# Binder edits against prohead protease

The target is the prohead protease from Bacillaceae.

Target sequence: MNINSLILSTLGDVGVPVSFLNYTGSDQTYITFFEYDQGALLEADDEEVSTVYYIQVDVYSPGNYLNLVNQVKQKMKQAGFKKNAETEMYENDTKLFHKVLRFYFISETEE

Starting binder: GLSEDQRERLRFPMQLAGTEGISAKGMVNQALWALSRFRNLSEEAFDEAREILREQLEEEMEARGKSEEEREEARERFEAGVERIREQNQ

All structures and binding effects here are computed rather than measured, and could be mistaken.

1. Is the binder edit Ser36→Lys an upgrade over the starting sequence, our first working design?

Result: No, it is a predicted downgrade. Ser36, in helix 2, lightly brushes target Leu21 and Asn22. With lysine, the binder cannot be placed with confidence, so crowding by the longer side chain is only a guess. Serine stays.

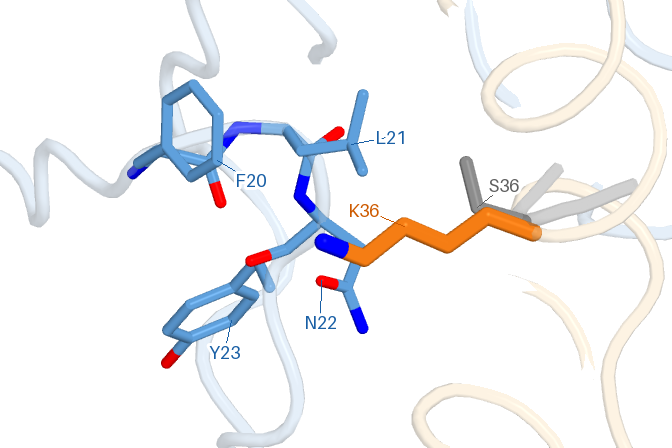
Ser36→Lys laid onto the earlier pose near target Leu21 and Asn22, with the old side chain gray, the new one orange and target residues blue. The close-ups each come from a single predicted structure, whose polar contacts are dashed; the text follows the consensus of the predictions, so the two can differ.

2. If the binder carried Ala17→Pro + Trp33→Tyr, would its binding get stronger?

Result: Yes, it is predicted to get much stronger. Trp33, in helix 2, lies against target Phe34, Asp58 and His98 and hydrogen-bonds to Asp58. Tyrosine rests on target Leu21 and Phe34 and bonds to both Asp58 and Tyr60. In a binder loop, Ala17 has no steady contact, while proline grazes target Ala85 and Arg102 and may stiffen the backbone. The pose shifts and other contacts change, so neither edit earns the credit alone. Both enter the working design.

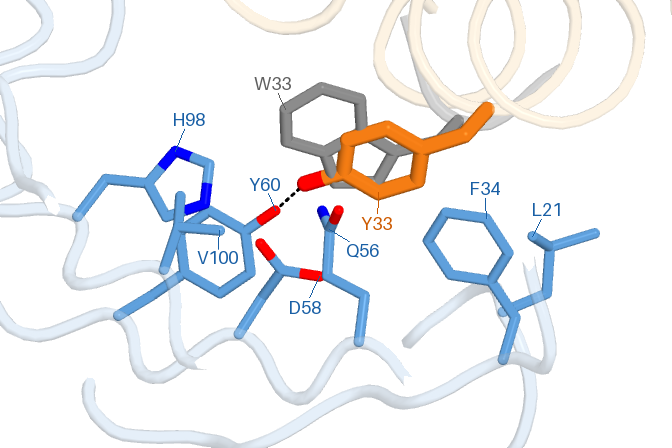
Trp33→Tyr among target Leu21, Phe34, Asp58 and Tyr60.

3. Is Arg9→Lys likely to strengthen binding?

Result: No, it is expected to weaken it greatly. Arg9, in helix 1, lies along target Glu91, Asp93 and Thr94 and forms a salt bridge with Asp93. Lysine bridges to both acids but loses the packing. Positive charge alone seems insufficient without arginine's broad, flat end. Arginine stays.

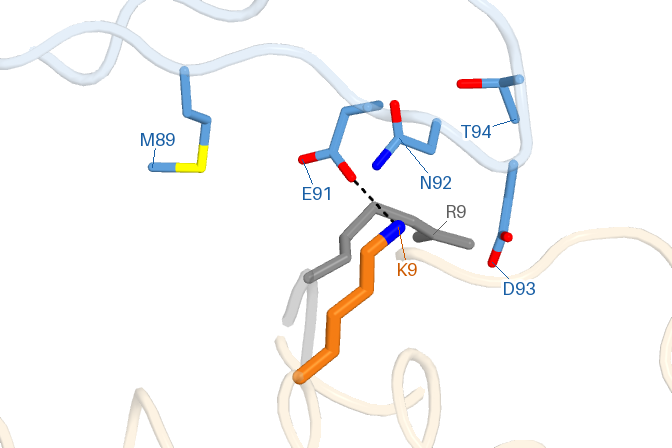
Arg9→Lys beside target Glu91, Asp93 and Thr94.

4. Plainly, does Asn29→Tyr + Arg39→Ile help or harm binding?

Result: It harms predicted binding. Asn29, in helix 2, touches target Tyr36 and hydrogen-bonds to its backbone, while the binder's loop residue Arg39 bonds to the backbone of target Tyr23 and rests on Thr24. Their replacements only skim the target. Losing those bonds may explain the decline, though the edits cannot be separated. Neither is kept.

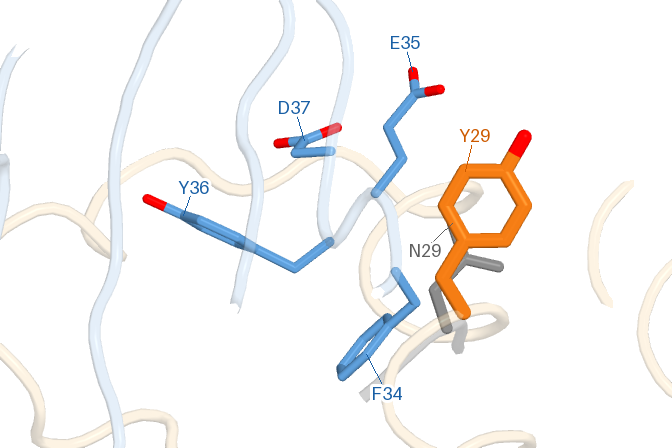
Asn29→Tyr near target Phe34, Glu35 and Tyr36.

5. How would you characterise the effect of Asp5→Ser + Asn29→Phe?

Result: Strongly unfavourable: predicted binding suffers badly. Asp5, in helix 1, contacts target Asn92, and phenylalanine lacks the amide with which binder Asn29 can bond to the target backbone. No reliable pose emerges, leaving the cause uncertain. Both edits are dropped.

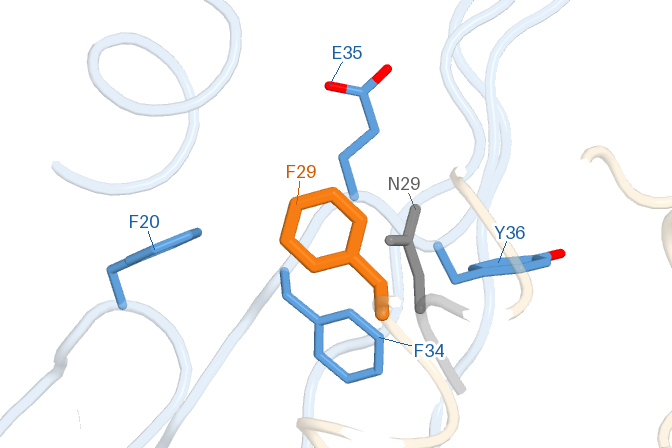
Asn29→Phe with target Phe34, Glu35 and Tyr36.

6. Is Tyr33→His + Arg37→Met worth making?

Result: Probably not; binding is predicted to fall. Histidine still meets target Leu21 and Phe34 but loses the hydrogen bonds to Asp58 and Tyr60. Binder Arg37, a helical turn along, bonds to target Tyr60 and pairs with Glu91, whereas neutral methionine merely grazes Tyr60. Either loss could matter, and the working design stands.

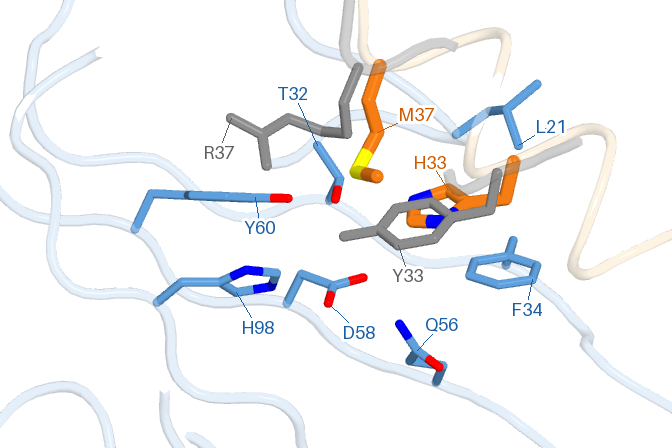
Tyr33→His + Arg37→Met among target Phe34, Asp58 and Tyr60.

7. Is Ser36→His an upgrade over the working design?

Result: No, it is a computed downgrade. Both side chains hydrogen-bond to target Asn22, and histidine adds contact with Leu21. However, binder Asp5, Gln6 and Ile22 lose packing elsewhere. Together with the lysine result, this suggests that a small residue fits best. Serine remains.

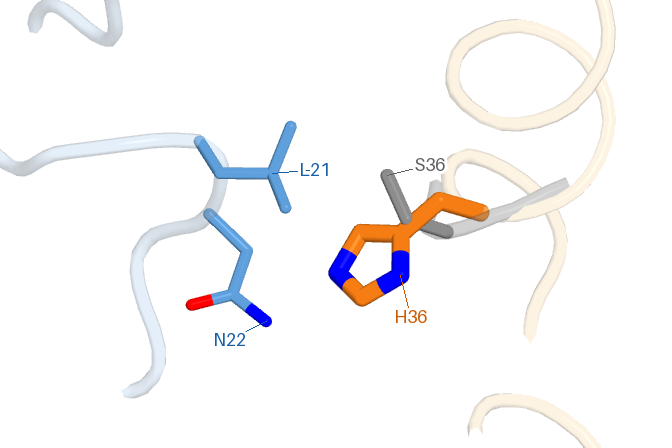
Ser36→His beside target Leu21 and Asn22.

8. If the binder carried Phe38→Arg, would it bind more tightly?

Result: No, modelled binding weakens sharply instead. Phe38, in the loop after helix 2, only just reaches target Asp93. Arginine finds no lasting partner despite that nearby acid, and binder Asn29 loses its bond to the target backbone. The local contacts do not explain so large a fall. Phenylalanine stays.

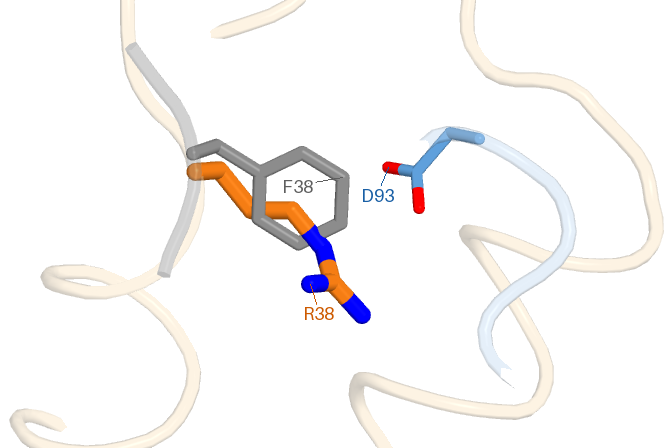
Phe38→Arg near target Asp93.

9. Is Arg37→Glu likely to strengthen binding?

Result: No, a large loss is predicted. Glutamate keeps a hydrogen bond to target Tyr60, but the packing there disappears and the salt bridge with target Glu91 becomes a meeting of two negative charges. Repulsion is a plausible cause. Arginine is retained.

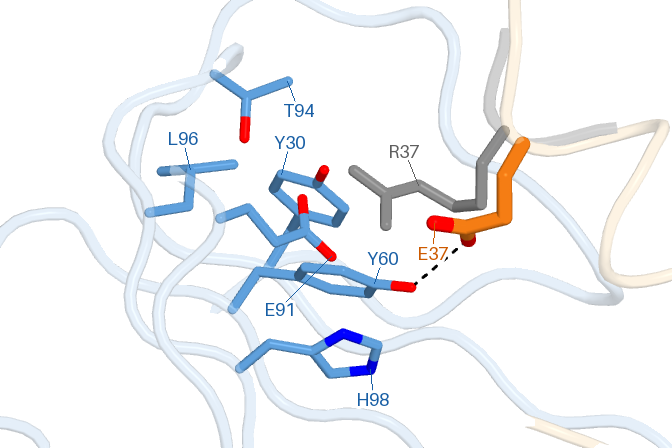
Arg37→Glu near target Tyr60 and Glu91.

10. Does Gln6→Leu + Arg9→Glu help or harm?

Result: It harms predicted binding severely. In the working design, both helix 1 residues lean on target Asp93, and Arg9 pairs with its charge. Glutamate would presumably be repelled by that acidic loop, but this design has no trustworthy pose and leucine's share is unknown. Neither edit carries forward.

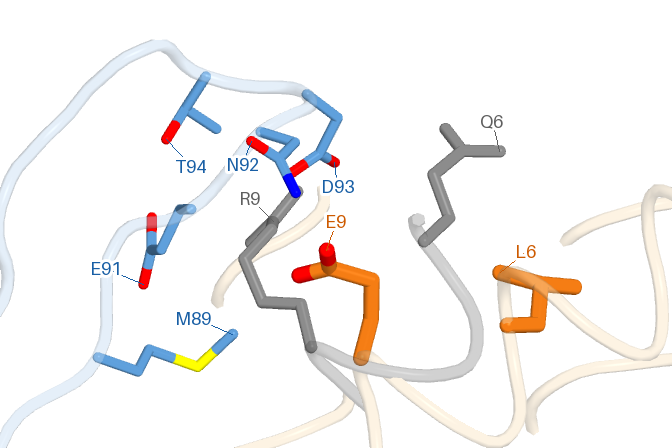
Gln6→Leu + Arg9→Glu laid onto the earlier pose, near target Glu91 and Asp93.

11. What effect does Phe12→Arg have on binding?

Result: A favourable one: predicted binding improves. Phe12, in helix 1, covers target Thr87, Met89, His98 and Val100, while arginine retains only Met89. Meanwhile, the backbones of binder Pro17 and Gly18 gain hydrogen bonds to target Arg102 and Tyr36, respectively. Removing the ring may let that binder loop settle better, outweighing the lost packing. Arg12 joins the working design.

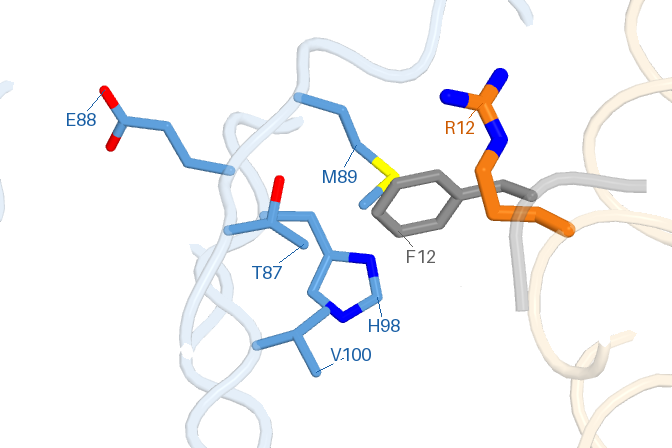
Phe12→Arg with target Thr87, Met89, His98 and Val100.

12. How about Tyr33→Glu: is it worth it?

Result: Probably not; binding is predicted to fall steeply. Glutamate still touches target Leu21 and Phe34 but forfeits the bonds to Asp58 and Tyr60. New salt bridges from binder Arg12 and Arg37 apparently cannot compensate. An acid seems ill suited to a greasy patch beside another acid, and tyrosine stays.

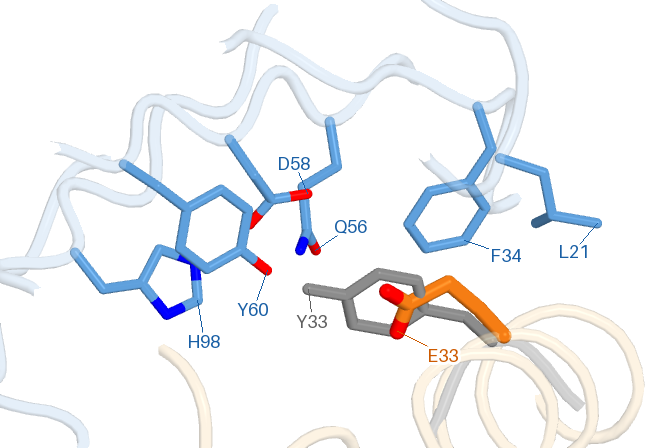
Tyr33→Glu among target Leu21, Phe34, Asp58 and Tyr60.

13. Is Phe38→Tyr an upgrade?

Result: No, it is a major predicted downgrade. With one added hydroxyl, the faint contact with target Asp93 disappears, and binder Asp5 and Gln6 lose their packing on the same target loop. As with arginine here, the contacts leave the size of the effect unexplained. The edit is dropped.

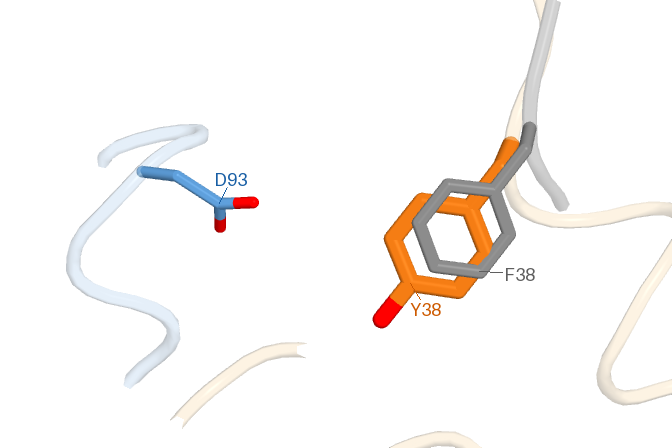
Phe38→Tyr near target Asp93.

14. If the binder carried Asp5→Lys, would binding get stronger?

Result: No, it is expected to become far weaker. Aspartate rests on target Asn92, whereas lysine holds no steady contact, and binder Leu16 and Pro17 also lose packing. Acidic residues often stabilise the beginning of a helix, so reversing this charge might unsettle helix 1. Aspartate stays.

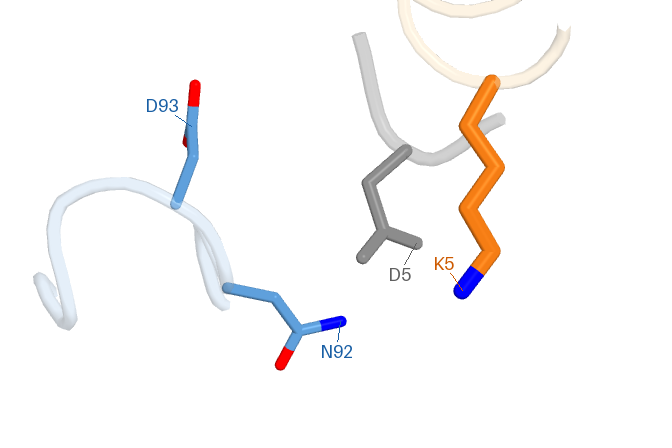
Asp5→Lys beside target Asn92 and Asp93.

15. Is Asp5→Ser on its own likely to strengthen binding?

Result: No, weaker binding is predicted. Serine contacts target Asp93 instead of Asn92, and binder Gly18 loses its backbone bond to target Tyr36. Removing the negative charge costs less than reversing it, which fits the helix explanation without proving it. The working design is unchanged.

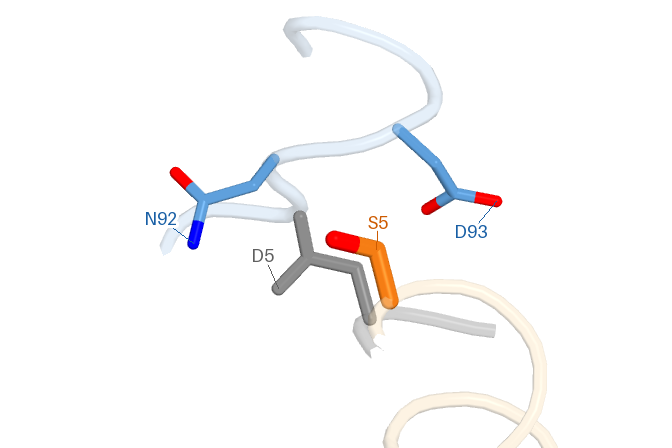
Asp5→Ser beside target Asn92 and Asp93.

16. Put simply, does Asp5→Asn + Tyr33→Asn help or harm?

Result: It does great harm to computed binding. Binder residue 5 shifts from target Asn92 to Asp93. Binder Asn33 still meets target Leu21 and Phe34, but bonds to the backbone of Glu35 instead of to Asp58 and Tyr60. It may be too short to replace tyrosine, although either edit could contribute. Neither is kept.

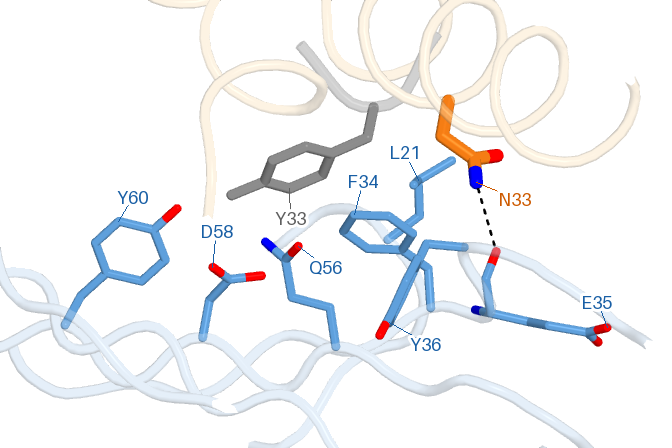
Tyr33→Asn among target Phe34, Glu35, Asp58 and Tyr60.

17. How would you describe the effect of Gln30→Ile?

Result: Highly favourable: predicted binding improves greatly. Gln30, in helix 2, hydrogen-bonds to target Arg102, whereas isoleucine sits against target Tyr36. Target Arg102 gains a bond to the backbone of binder Pro13, and binder Leu16 settles onto target Thr87 and Met89. The likely benefit is nonpolar contact with an aromatic residue while the arginine finds another partner. Ile30 enters the working design.

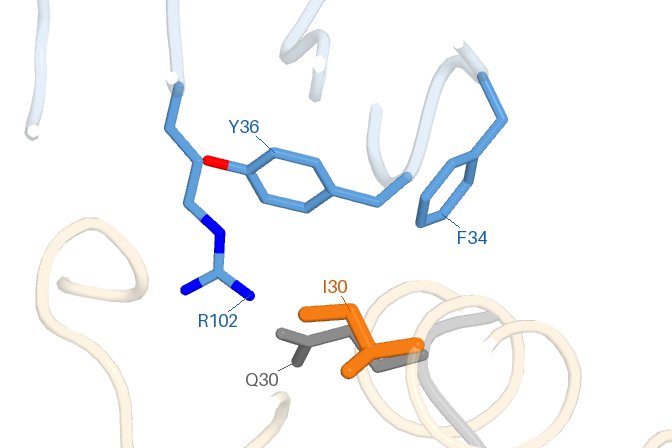
Gln30→Ile among target Phe34, Tyr36 and Arg102.

18. Would Gly26→Lys be worthwhile?

Result: Probably not; a steep fall in binding is predicted. Gly26, in helix 2, lightly touches target Tyr36 and Asp37. There may be no room for a long side chain, though the lysine design yields no dependable pose to check. Glycine stays.

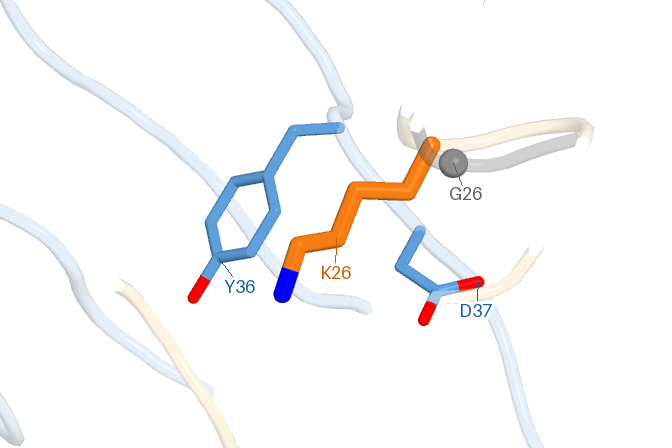
Gly26→Lys near target Tyr36 and Asp37.

The best overall is design 17, carrying Phe12→Arg + Ala17→Pro + Gln30→Ile + Trp33→Tyr. It is predicted to bind far better than the start, with a confidently modelled interface.

Its sequence: GLSEDQRERLRRPMQLPGTEGISAKGMVNIALYALSRFRNLSEEAFDEAREILREQLEEEMEARGKSEEEREEARERFEAGVERIREQNQ

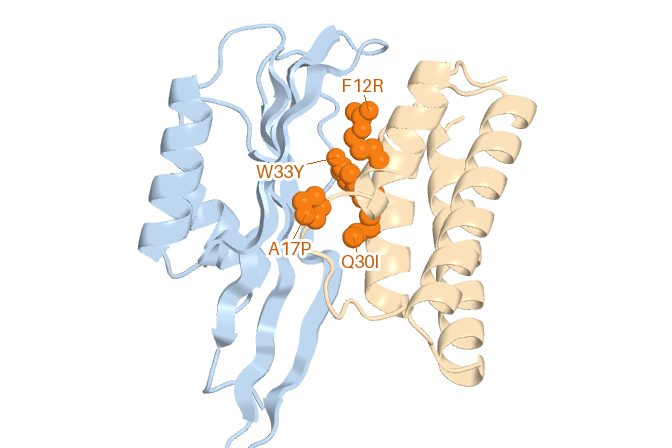
The whole final complex, with the target pale blue, the binder pale orange and side chains that differ from the start as orange spheres.

So what does this target want from a binder? On helix 2, the predictions favour Tyr33, whose ring covers target Leu21 and Phe34 while its hydroxyl reaches Asp58 and Tyr60. They favour nonpolar Ile30 against target Tyr36, with the binder's polar Asn29 bonding to that residue's backbone. The target's acidic Glu91 and Asp93 are best met by arginines at binder positions 37 and 9.

Arginine is also preferred to phenylalanine at binder position 12. Nearby, the backbones of binder Pro13, Leu16 and Pro17 hold target Arg102, while binder Ile22 and Ser23 engage target Asp37, though none of these binder residues is tested alone.

The predictions argue against bulk at binder positions 26 and 36, acids at 33 and 37, and lysine at 9. Paired edits also cast doubt on an acid at 9 and aromatics at 29. Finally, they favour keeping binder Asp5 and Phe38, where every replacement tried lowers predicted binding despite how little of the target these residues touch.